Editing a nanobody against a Cbunavirus nucleotidase

The surface that the nanobody covered on this Cbunavirus nucleotidase was formed mainly by a helix and the neighboring strand and loop at the end of the target chain. It offered exposed hydrophobic side chains, with charged residues along the margins. All structures and effects on binding described here were a model's predictions, and none was measured.

Target sequence: MRKLALFDLDNTLNTTCYRKKLVPHHDIRNSAEWLPWHEAFHSEPLNLPLIKTAAAYKDAGFEIAIVSNRDNSLIEETRVKLANAGWPMDCRYHLSSIDDHRHPSQWKLETIQNLLDYAEPIEVHVFDDDKSVLMKLGERFRFNRNVQFIPHNIQFE

Starting nanobody: QVQLQESGGGLVQAGGSLRLSCAVSGSIFSEYTMGWYRQAPGKQREFVASILSNGTILYRDSVKGRFTISRDNAKNTVYLQMNSLKPEDTAVYYCNANNYFDPGPSEFYDYWGQGTQVTVSS

Predicted starting complex, target first:
Amino acid sequence: MRKLALFDLDNTLNTTCYRKKLVPHHDIRNSAEWLPWHEAFHSEPLNLPLIKTAAAYKDAGFEIAIVSNRDNSLIEETRVKLANAGWPMDCRYHLSSIDDHRHPSQWKLETIQNLLDYAEPIEVHVFDDDKSVLMKLGERFRFNRNVQFIPHNIQFE
Amino acid sequence: QVQLQESGGGLVQAGGSLRLSCAVSGSIFSEYTMGWYRQAPGKQREFVASILSNGTILYRDSVKGRFTISRDNAKNTVYLQMNSLKPEDTAVYYCNANNYFDPGPSEFYDYWGQGTQVTVSS
Repeated sequence: MRKLALFDLDNTLNTTCYRKKLVPHHDIRNSAEWLPWHEAFHSEPLNLPLIKTAAAYKDAGFEIAIVSNRDNSLIEETRVKLANAGWPMDCRYHLSSIDDHRHPSQWKLETIQNLLDYAEPIEVHVFDDDKSVLMKLGERFRFNRNVQFIPHNIQFE
Repeated sequence: QVQLQESGGGLVQAGGSLRLSCAVSGSIFSEYTMGWYRQAPGKQREFVASILSNGTILYRDSVKGRFTISRDNAKNTVYLQMNSLKPEDTAVYYCNANNYFDPGPSEFYDYWGQGTQVTVSS
């Protein structure tokens, strides 16, 4: 019986408060316009207590995954930074792409739905700063007695 | 700031029980994630059990069913009831408090107690 713990990156495992100037001024729905914003993560502090919590989830038999709108071109730098801070090994990363033009919350909801459809877990925890994503996921599972869904709203800005 | 003091360790025969306590001083006990970790000589500190501020409870697979974590907010105390103890459970047990829900200016809210020795003889 599978148990999943899914973690967001920006404003959950790292702060983005220093990125305000990098928000695109035009065509904010074009994923490519956000690359400078995403690339600022290199110098940003990590949420070390939450990384420790993720390691505890793995020791408790959960499968750990990252699910983030961060661009997939940054996946190797992301893996190295998290690993150096103690992020669990053998963790999956599901990052978005500049070629994906879905709204960021739609991308995330669909990505999580696909993971749940494939894994068929009995228990899912989602750590995310976006309350609307967490609420929509909760509505998705409101009457699904086969899956326990537990949201964790994290504000690490 | 937050101070943690463990008690209840000692020597016990295999199959026996112990109850560890962790008294927490500070103003925000109920907002903290409380946990127990252990470290045997020559080994890395390892997770044992945690109770998150929202009530979620986690156990390391090797202790699930034998150990029970609980908290008493009125006494600012976290407990670890350890039943069916095995020699492999021998270690120094540390209480931990952290707050990964607080978005304040500090990036690190991680507090540890001094540890209490648990020794399980065969």

Numbering ran sequentially along each chain, without an antibody scheme. At the start, the binder's framework and CDR2 lay against the target helix around Ala56, while CDR3 reached from target Pro49 to Phe156. Each variant carried one edit and was compared with the parent, the best design up to that point.

The first variant had glycine in place of Pro103, a binder CDR3 residue that packed against target Phe156. The edit was predicted to help binding. Gly103 only grazed Phe156, so side-chain packing did not account for the gain. Proline restricts the backbone and has no amide hydrogen to donate, and glycine may have let the loop settle more comfortably along the target. The edit was carried forward.

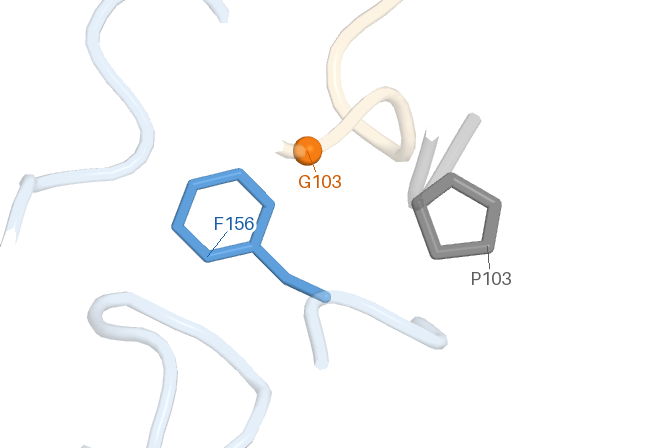
Glycine (orange) in place of binder Pro103 (gray) near target Phe156 (blue), with the old binder laid onto the new pose. Here and below, any dashes link polar atoms that lie close in one sampled model; the text counts only contacts that most of the models share.

Next came tryptophan in place of Tyr100, whose ring in CDR3 rested on target Pro49, Leu50, Phe127 and Ile154. Against the parent, this variant roughly tied on predicted affinity. Trp100 made only light contact with target Asn47 and Pro49, while binder Thr56 gained packing on target His152. Giving up the tyrosine's contacts at so little cost suggested that the patch did not depend on a ring from this position. The parent was kept.

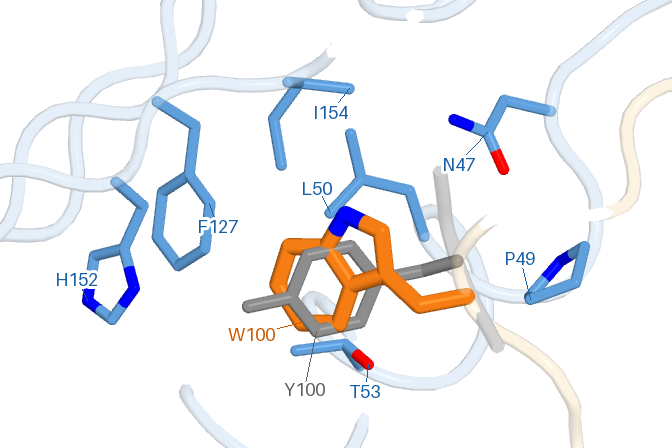
Tryptophan in place of binder Tyr100, with target residues including Asn47, Pro49, Leu50, Phe127 and Ile154.

Another variant put isoleucine in place of Leu58, in CDR2, where the leucine lay across Ala56, Tyr57 and Ala60 of the target helix. With this edit included, the binder was expected to underperform the parent. Ile58 kept Ala56 and Tyr57 but lost Ala60. Contacts gained elsewhere, including a salt bridge from binder Asp61 to target Lys3, did not compensate. Isoleucine branches closer to the backbone than leucine and probably fitted this shallow hydrophobic surface less well. Leu58 stayed.

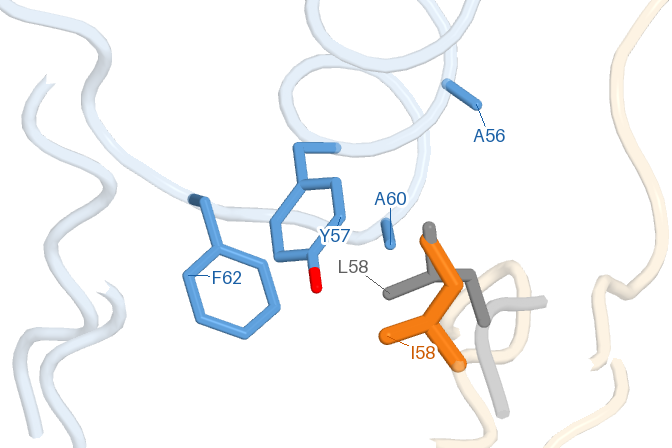
Isoleucine in place of binder Leu58, with target Ala56, Tyr57, Ala60 and Phe62.

Isoleucine was then tried in place of Asn99, a CDR3 residue that brushed target Pro49. Predicted affinity stayed at about the parent's level. Ile99 touched Pro49 just as lightly, so the added hydrophobic character apparently found little surface to bury. The edit was not adopted.

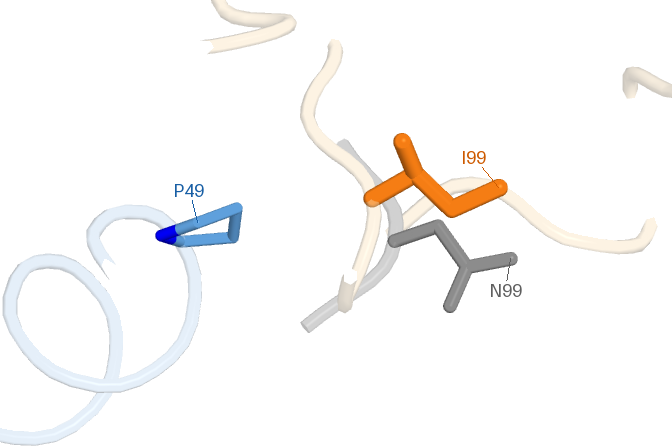
Isoleucine in place of binder Asn99, beside target Pro49.

The following edit was histidine in place of Thr56. This CDR2 threonine sat in loose contact with target Tyr57, His125, Ile150 and His152. On this prediction, histidine would make binding weaker. The new ring packed on His125 and Ile150 but no longer reached Tyr57 or His152. Closer packing on one side of the site may have come at the expense of the overall fit, and the variant was set aside.

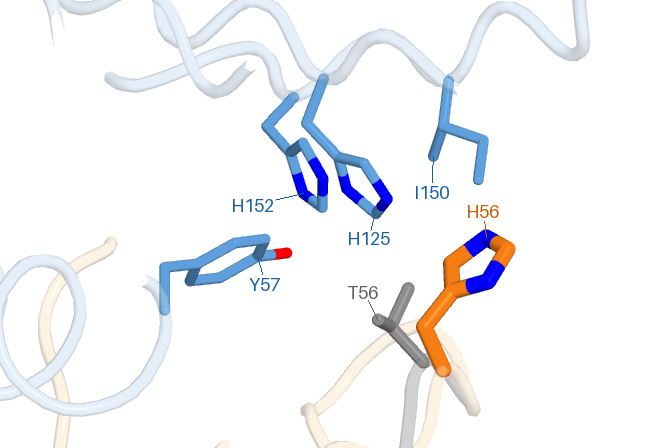
Histidine in place of binder Thr56, with target Tyr57, His125, Ile150 and His152.

Serine in place of Thr56 kept the hydroxyl and removed the methyl group from the residue bordering those same target side chains. Per the model, it probably lowered affinity. Ser56 still skimmed target Tyr57, His125 and Ile150 but lost His152. Both the larger and the smaller replacement had thus lost touch with His152, suggesting that threonine's compact, branched shape suited the space. Thr56 was retained.

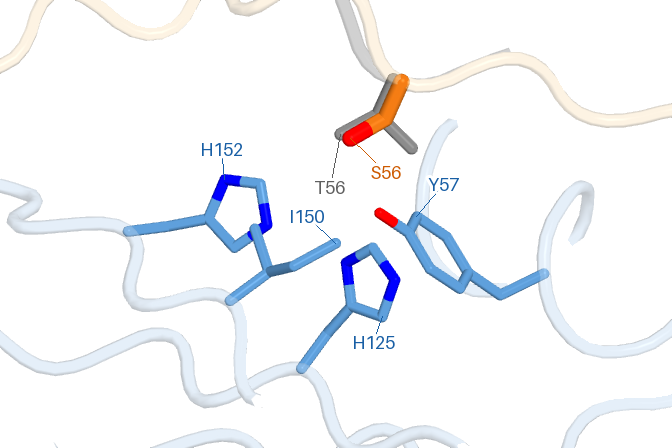
Serine in place of binder Thr56, with target Tyr57, His125, Ile150 and His152.

Attention then moved to histidine in place of Leu52, a binder CDR2 residue packed against target Tyr57. The edit was predicted to hurt binding badly. The model could not place the variant with confidence, so no new contacts could be read. A plausible explanation was that a rigid, polar ring made a poor substitute for an aliphatic side chain against the tyrosine. The parent stood.

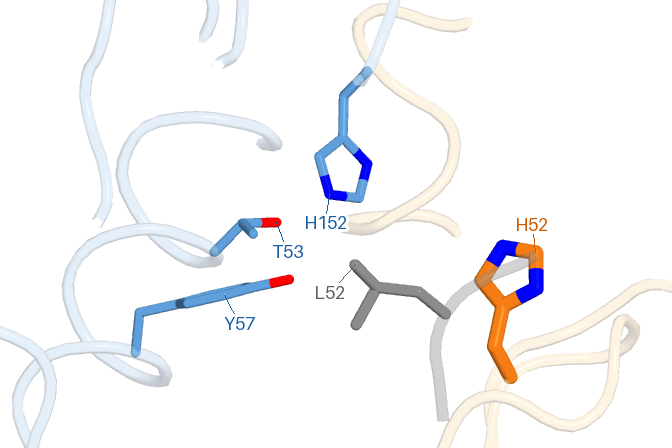
Histidine in place of binder Leu52, with target Thr53, Tyr57 and His152.

At the base of CDR3, glycine was put in place of Asn96, which had only marginal contact with target Lys52. Against the parent, this variant lost heavily on predicted affinity. No reliable binding arrangement emerged. So light a contact did not explain so large a loss, although the asparagine may have helped support the loop. The edit was dropped.

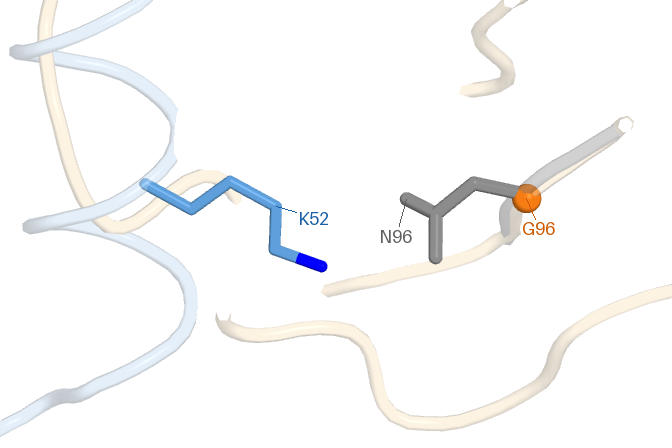
Glycine in place of binder Asn96 near target Lys52, with the variant laid onto the earlier design's pose.

The next variant carried glutamate in place of Asp110, the CDR3 residue that formed a salt bridge with target Lys52. With glutamate included, the binder was expected to fall short of the parent. Its position on the target was uncertain, leaving the fate of the bridge unknown. Since the charge was unchanged, the extra length and flexibility were the likely problem. Asp110 remained.

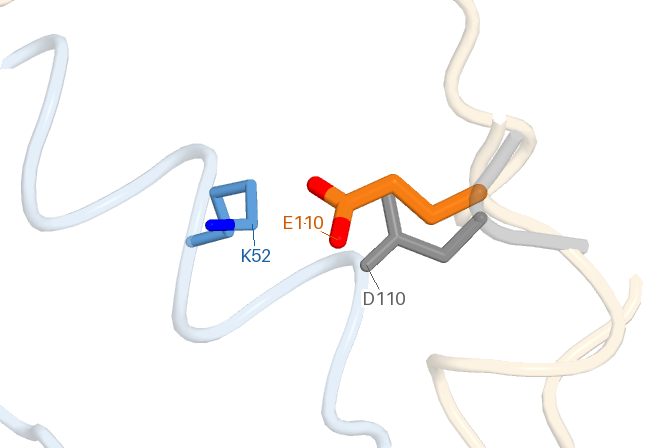
Glutamate in place of binder Asp110, with target Lys52.

Tryptophan in place of Asn96 introduced a bulky ring where the asparagine had just reached target Lys52. Predicted affinity was greatly diminished versus the parent. Again the model found no convincing complex. With both removal and enlargement of the side chain costly, this site seemed to need a modest polar residue, perhaps to seat CDR3 beside the lysine. The parent was unchanged.

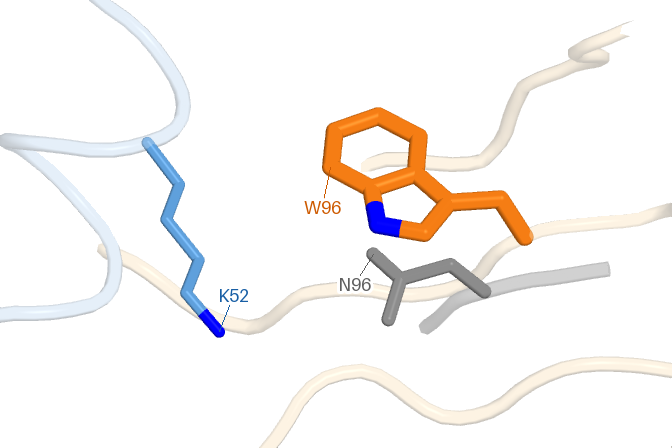
Tryptophan in place of binder Asn96, with target Lys52.

Further along CDR3, asparagine was tested in place of Phe101, which lightly touched target Ile154 and Gln155. On this prediction, the edit would make binding far weaker. The variant had no trustworthy placement on the target. The old contacts were too slight to explain this alone, but the phenyl ring may have shaped the loop or shielded nearby hydrophobic surface in a way that a small amide could not. Phe101 was kept.

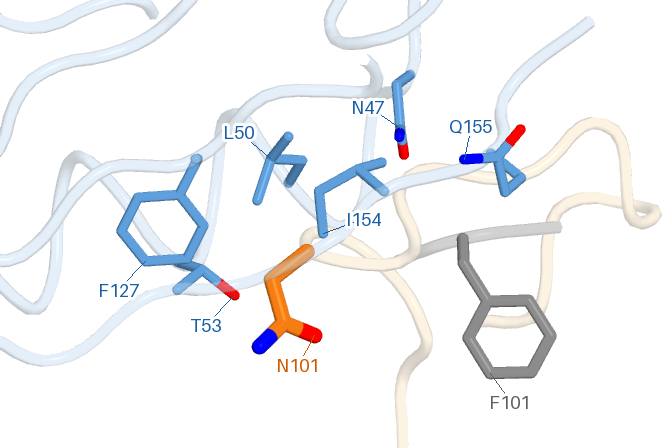
Asparagine in place of binder Phe101, laid onto the earlier design's pose, with target residues including Leu50, Phe127, Ile154 and Gln155.

Then came arginine in place of Gly104, a CDR3 residue in glancing contact with target Phe156. Per the model, this probably boosted affinity. Arg104 packed against Glu157, the target's last residue. Although their charges were opposite, the modelled contact was packing rather than a salt bridge, so the benefit may have come from a long side chain reaching surface that glycine could not. This variant became the parent.

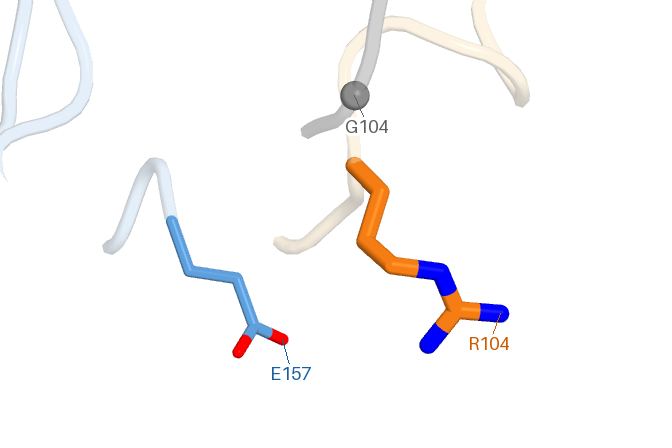
Arginine in place of binder Gly104, with target Glu157.

On that background, lysine was put in place of Tyr100, which now packed on target Pro49, Leu50, Thr53, Phe127 and Ile154. The edit was predicted to strengthen binding. Lys100 itself only brushed Pro49, but the interface shifted around it. Binder Phe101 gained packing on target Phe127, binder Leu52 met target Thr53, and binder Asp61 formed a salt bridge with target Lys3. Meanwhile, binder Arg60 lost its bridge to target Asp59, and binder Phe108 left target Asn47 and Phe156.

Tryptophan had also withdrawn from this patch, without a gain, so vacating it was evidently not enough. A flexible, charged side chain may have tolerated solvent better while its neighbors rearranged. Lys100 was carried forward.

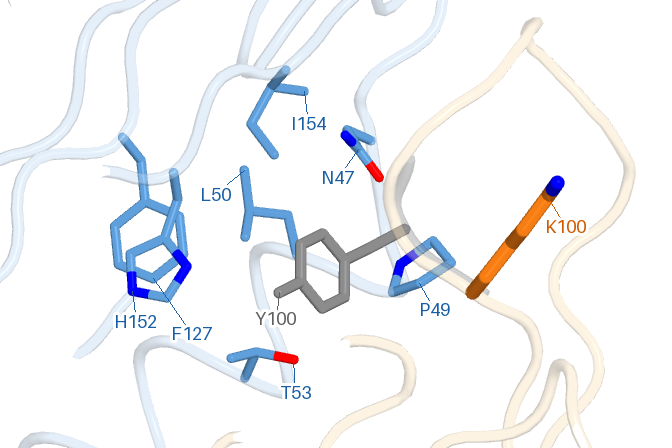
Lysine in place of binder Tyr100, with target residues including Pro49, Leu50, Thr53, Phe127 and Ile154.

Serine was next tried in place of Asp102, a CDR3 residue that packed on target Ile154 and hydrogen-bonded to the backbone of target Gln155. Against the parent, the variant lost by a wide margin on predicted affinity. The model did not settle on a dependable complex. Serine is shorter and uncharged, and probably could not reproduce the bond that held the loop to the target's tail. Asp102 stayed.

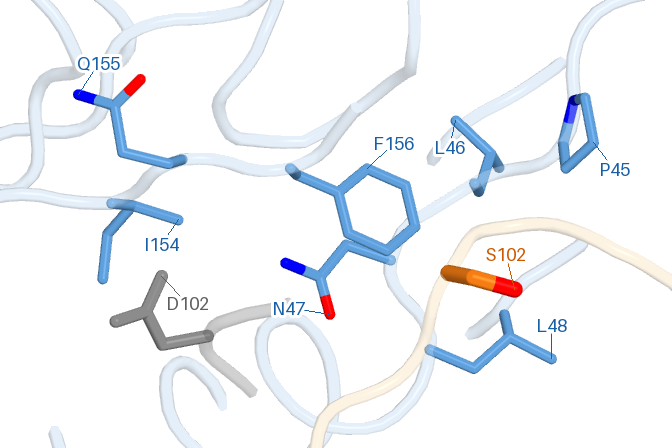
Serine in place of binder Asp102, laid onto the earlier design's pose, with target residues including Asn47, Ile154, Gln155 and Phe156.

Methionine in place of Arg104 changed a residue that, in the current parent, only skimmed target Phe156 and Glu157. With methionine included, the binder was expected to outbind the parent. Met104 packed on Glu157, and binder Asn98 gained a hydrogen bond to the backbone of target Pro49, along with packing on Pro49 and Lys52. Binder Leu52 lost its packing on target Tyr57, binder Asn96 its hydrogen bond to target Lys52, and binder Phe101 its packing on target Phe127. Since arginine and methionine had each been a step up, reach and packing seemed to matter more here than positive charge. The edit was adopted.

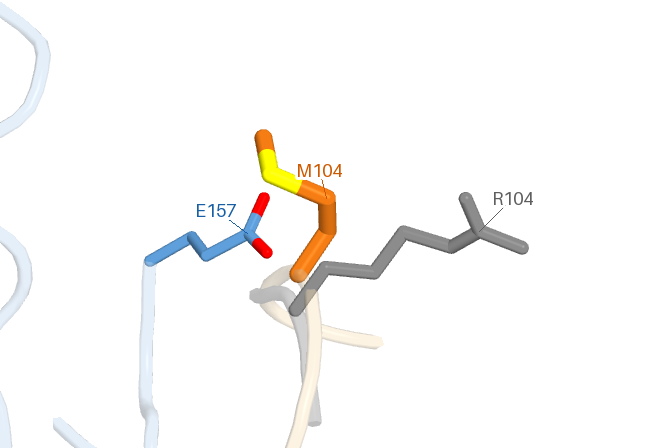
Methionine in place of binder Arg104, with target Glu157.

Phenylalanine in place of Leu58 brought an aromatic ring to the CDR2 site that rested on target Ala56, Tyr57 and Ala60. Predicted affinity fell sharply versus the parent. The binder took up a different pose, in which Phe58 had no consistent contact with the target. The ring was probably too large for the space against the helix. Together with the isoleucine result, this pointed to a need for leucine's particular shape, and the edit was discarded.

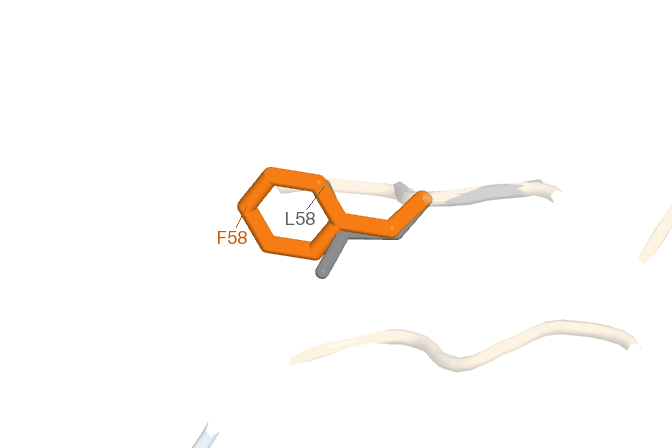
Phenylalanine in place of binder Leu58, with the old binder laid onto the new pose and no target residue close enough to be drawn.

The best design overall combined lysine in place of Tyr100, glycine in place of Pro103 and methionine in place of Gly104. Its predicted binding was far better than that of the starting nanobody, and its interface was modelled with confidence.

Final nanobody: QVQLQESGGGLVQAGGSLRLSCAVSGSIFSEYTMGWYRQAPGKQREFVASILSNGTILYRDSVKGRFTISRDNAKNTVYLQMNSLKPEDTAVYYCNANNKFDGMPSEFYDYWGQGTQVTVSS

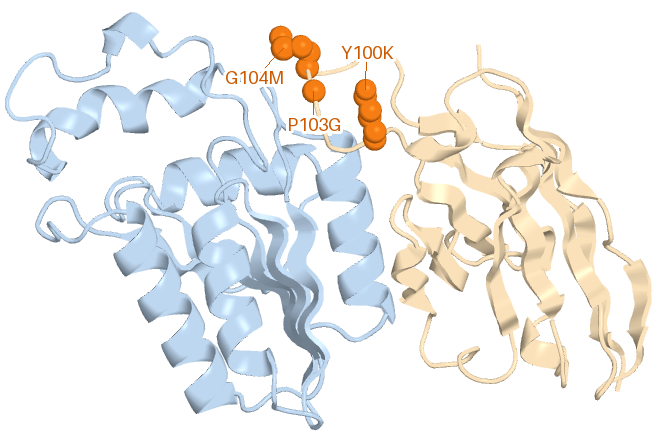
The whole final complex, with the target pale blue, the binder pale orange and the side chains that differ from the start as orange spheres.

Along the target helix, the predictions favored closely fitted hydrophobic side chains. In the final model, binder Leu58 covered target Ala56, Tyr57 and Ala60, binder Phe47 lay on Ala56 and Asp59, and binder Leu52 met Thr53. Binder Phe101 occupied the patch of target Pro49, Leu50, Thr53 and Ile154 that Tyr100 had first covered. Polar contacts framed this packing: binder Asp110 paired with target Lys52, binder Asp61 with target Lys3, binder Asn98 with target Pro49 and Thr53, and binder Asn54 with target His152.

At the target's tail, the predictions favored aspartate at binder position 102 to bond to the backbone of Gln155, glycine at 103, whose backbone bonded with those of Gln155 and Glu157, and a long, flexible side chain at 104 to pack on Glu157. They preferred lysine to an aromatic ring at 100. They argued against polar replacements for binder Leu52 or Phe101, a reshaped Leu58, a longer acid at 110, and either shrinking or enlarging Thr56 and Asn96, even where the existing contacts looked slight.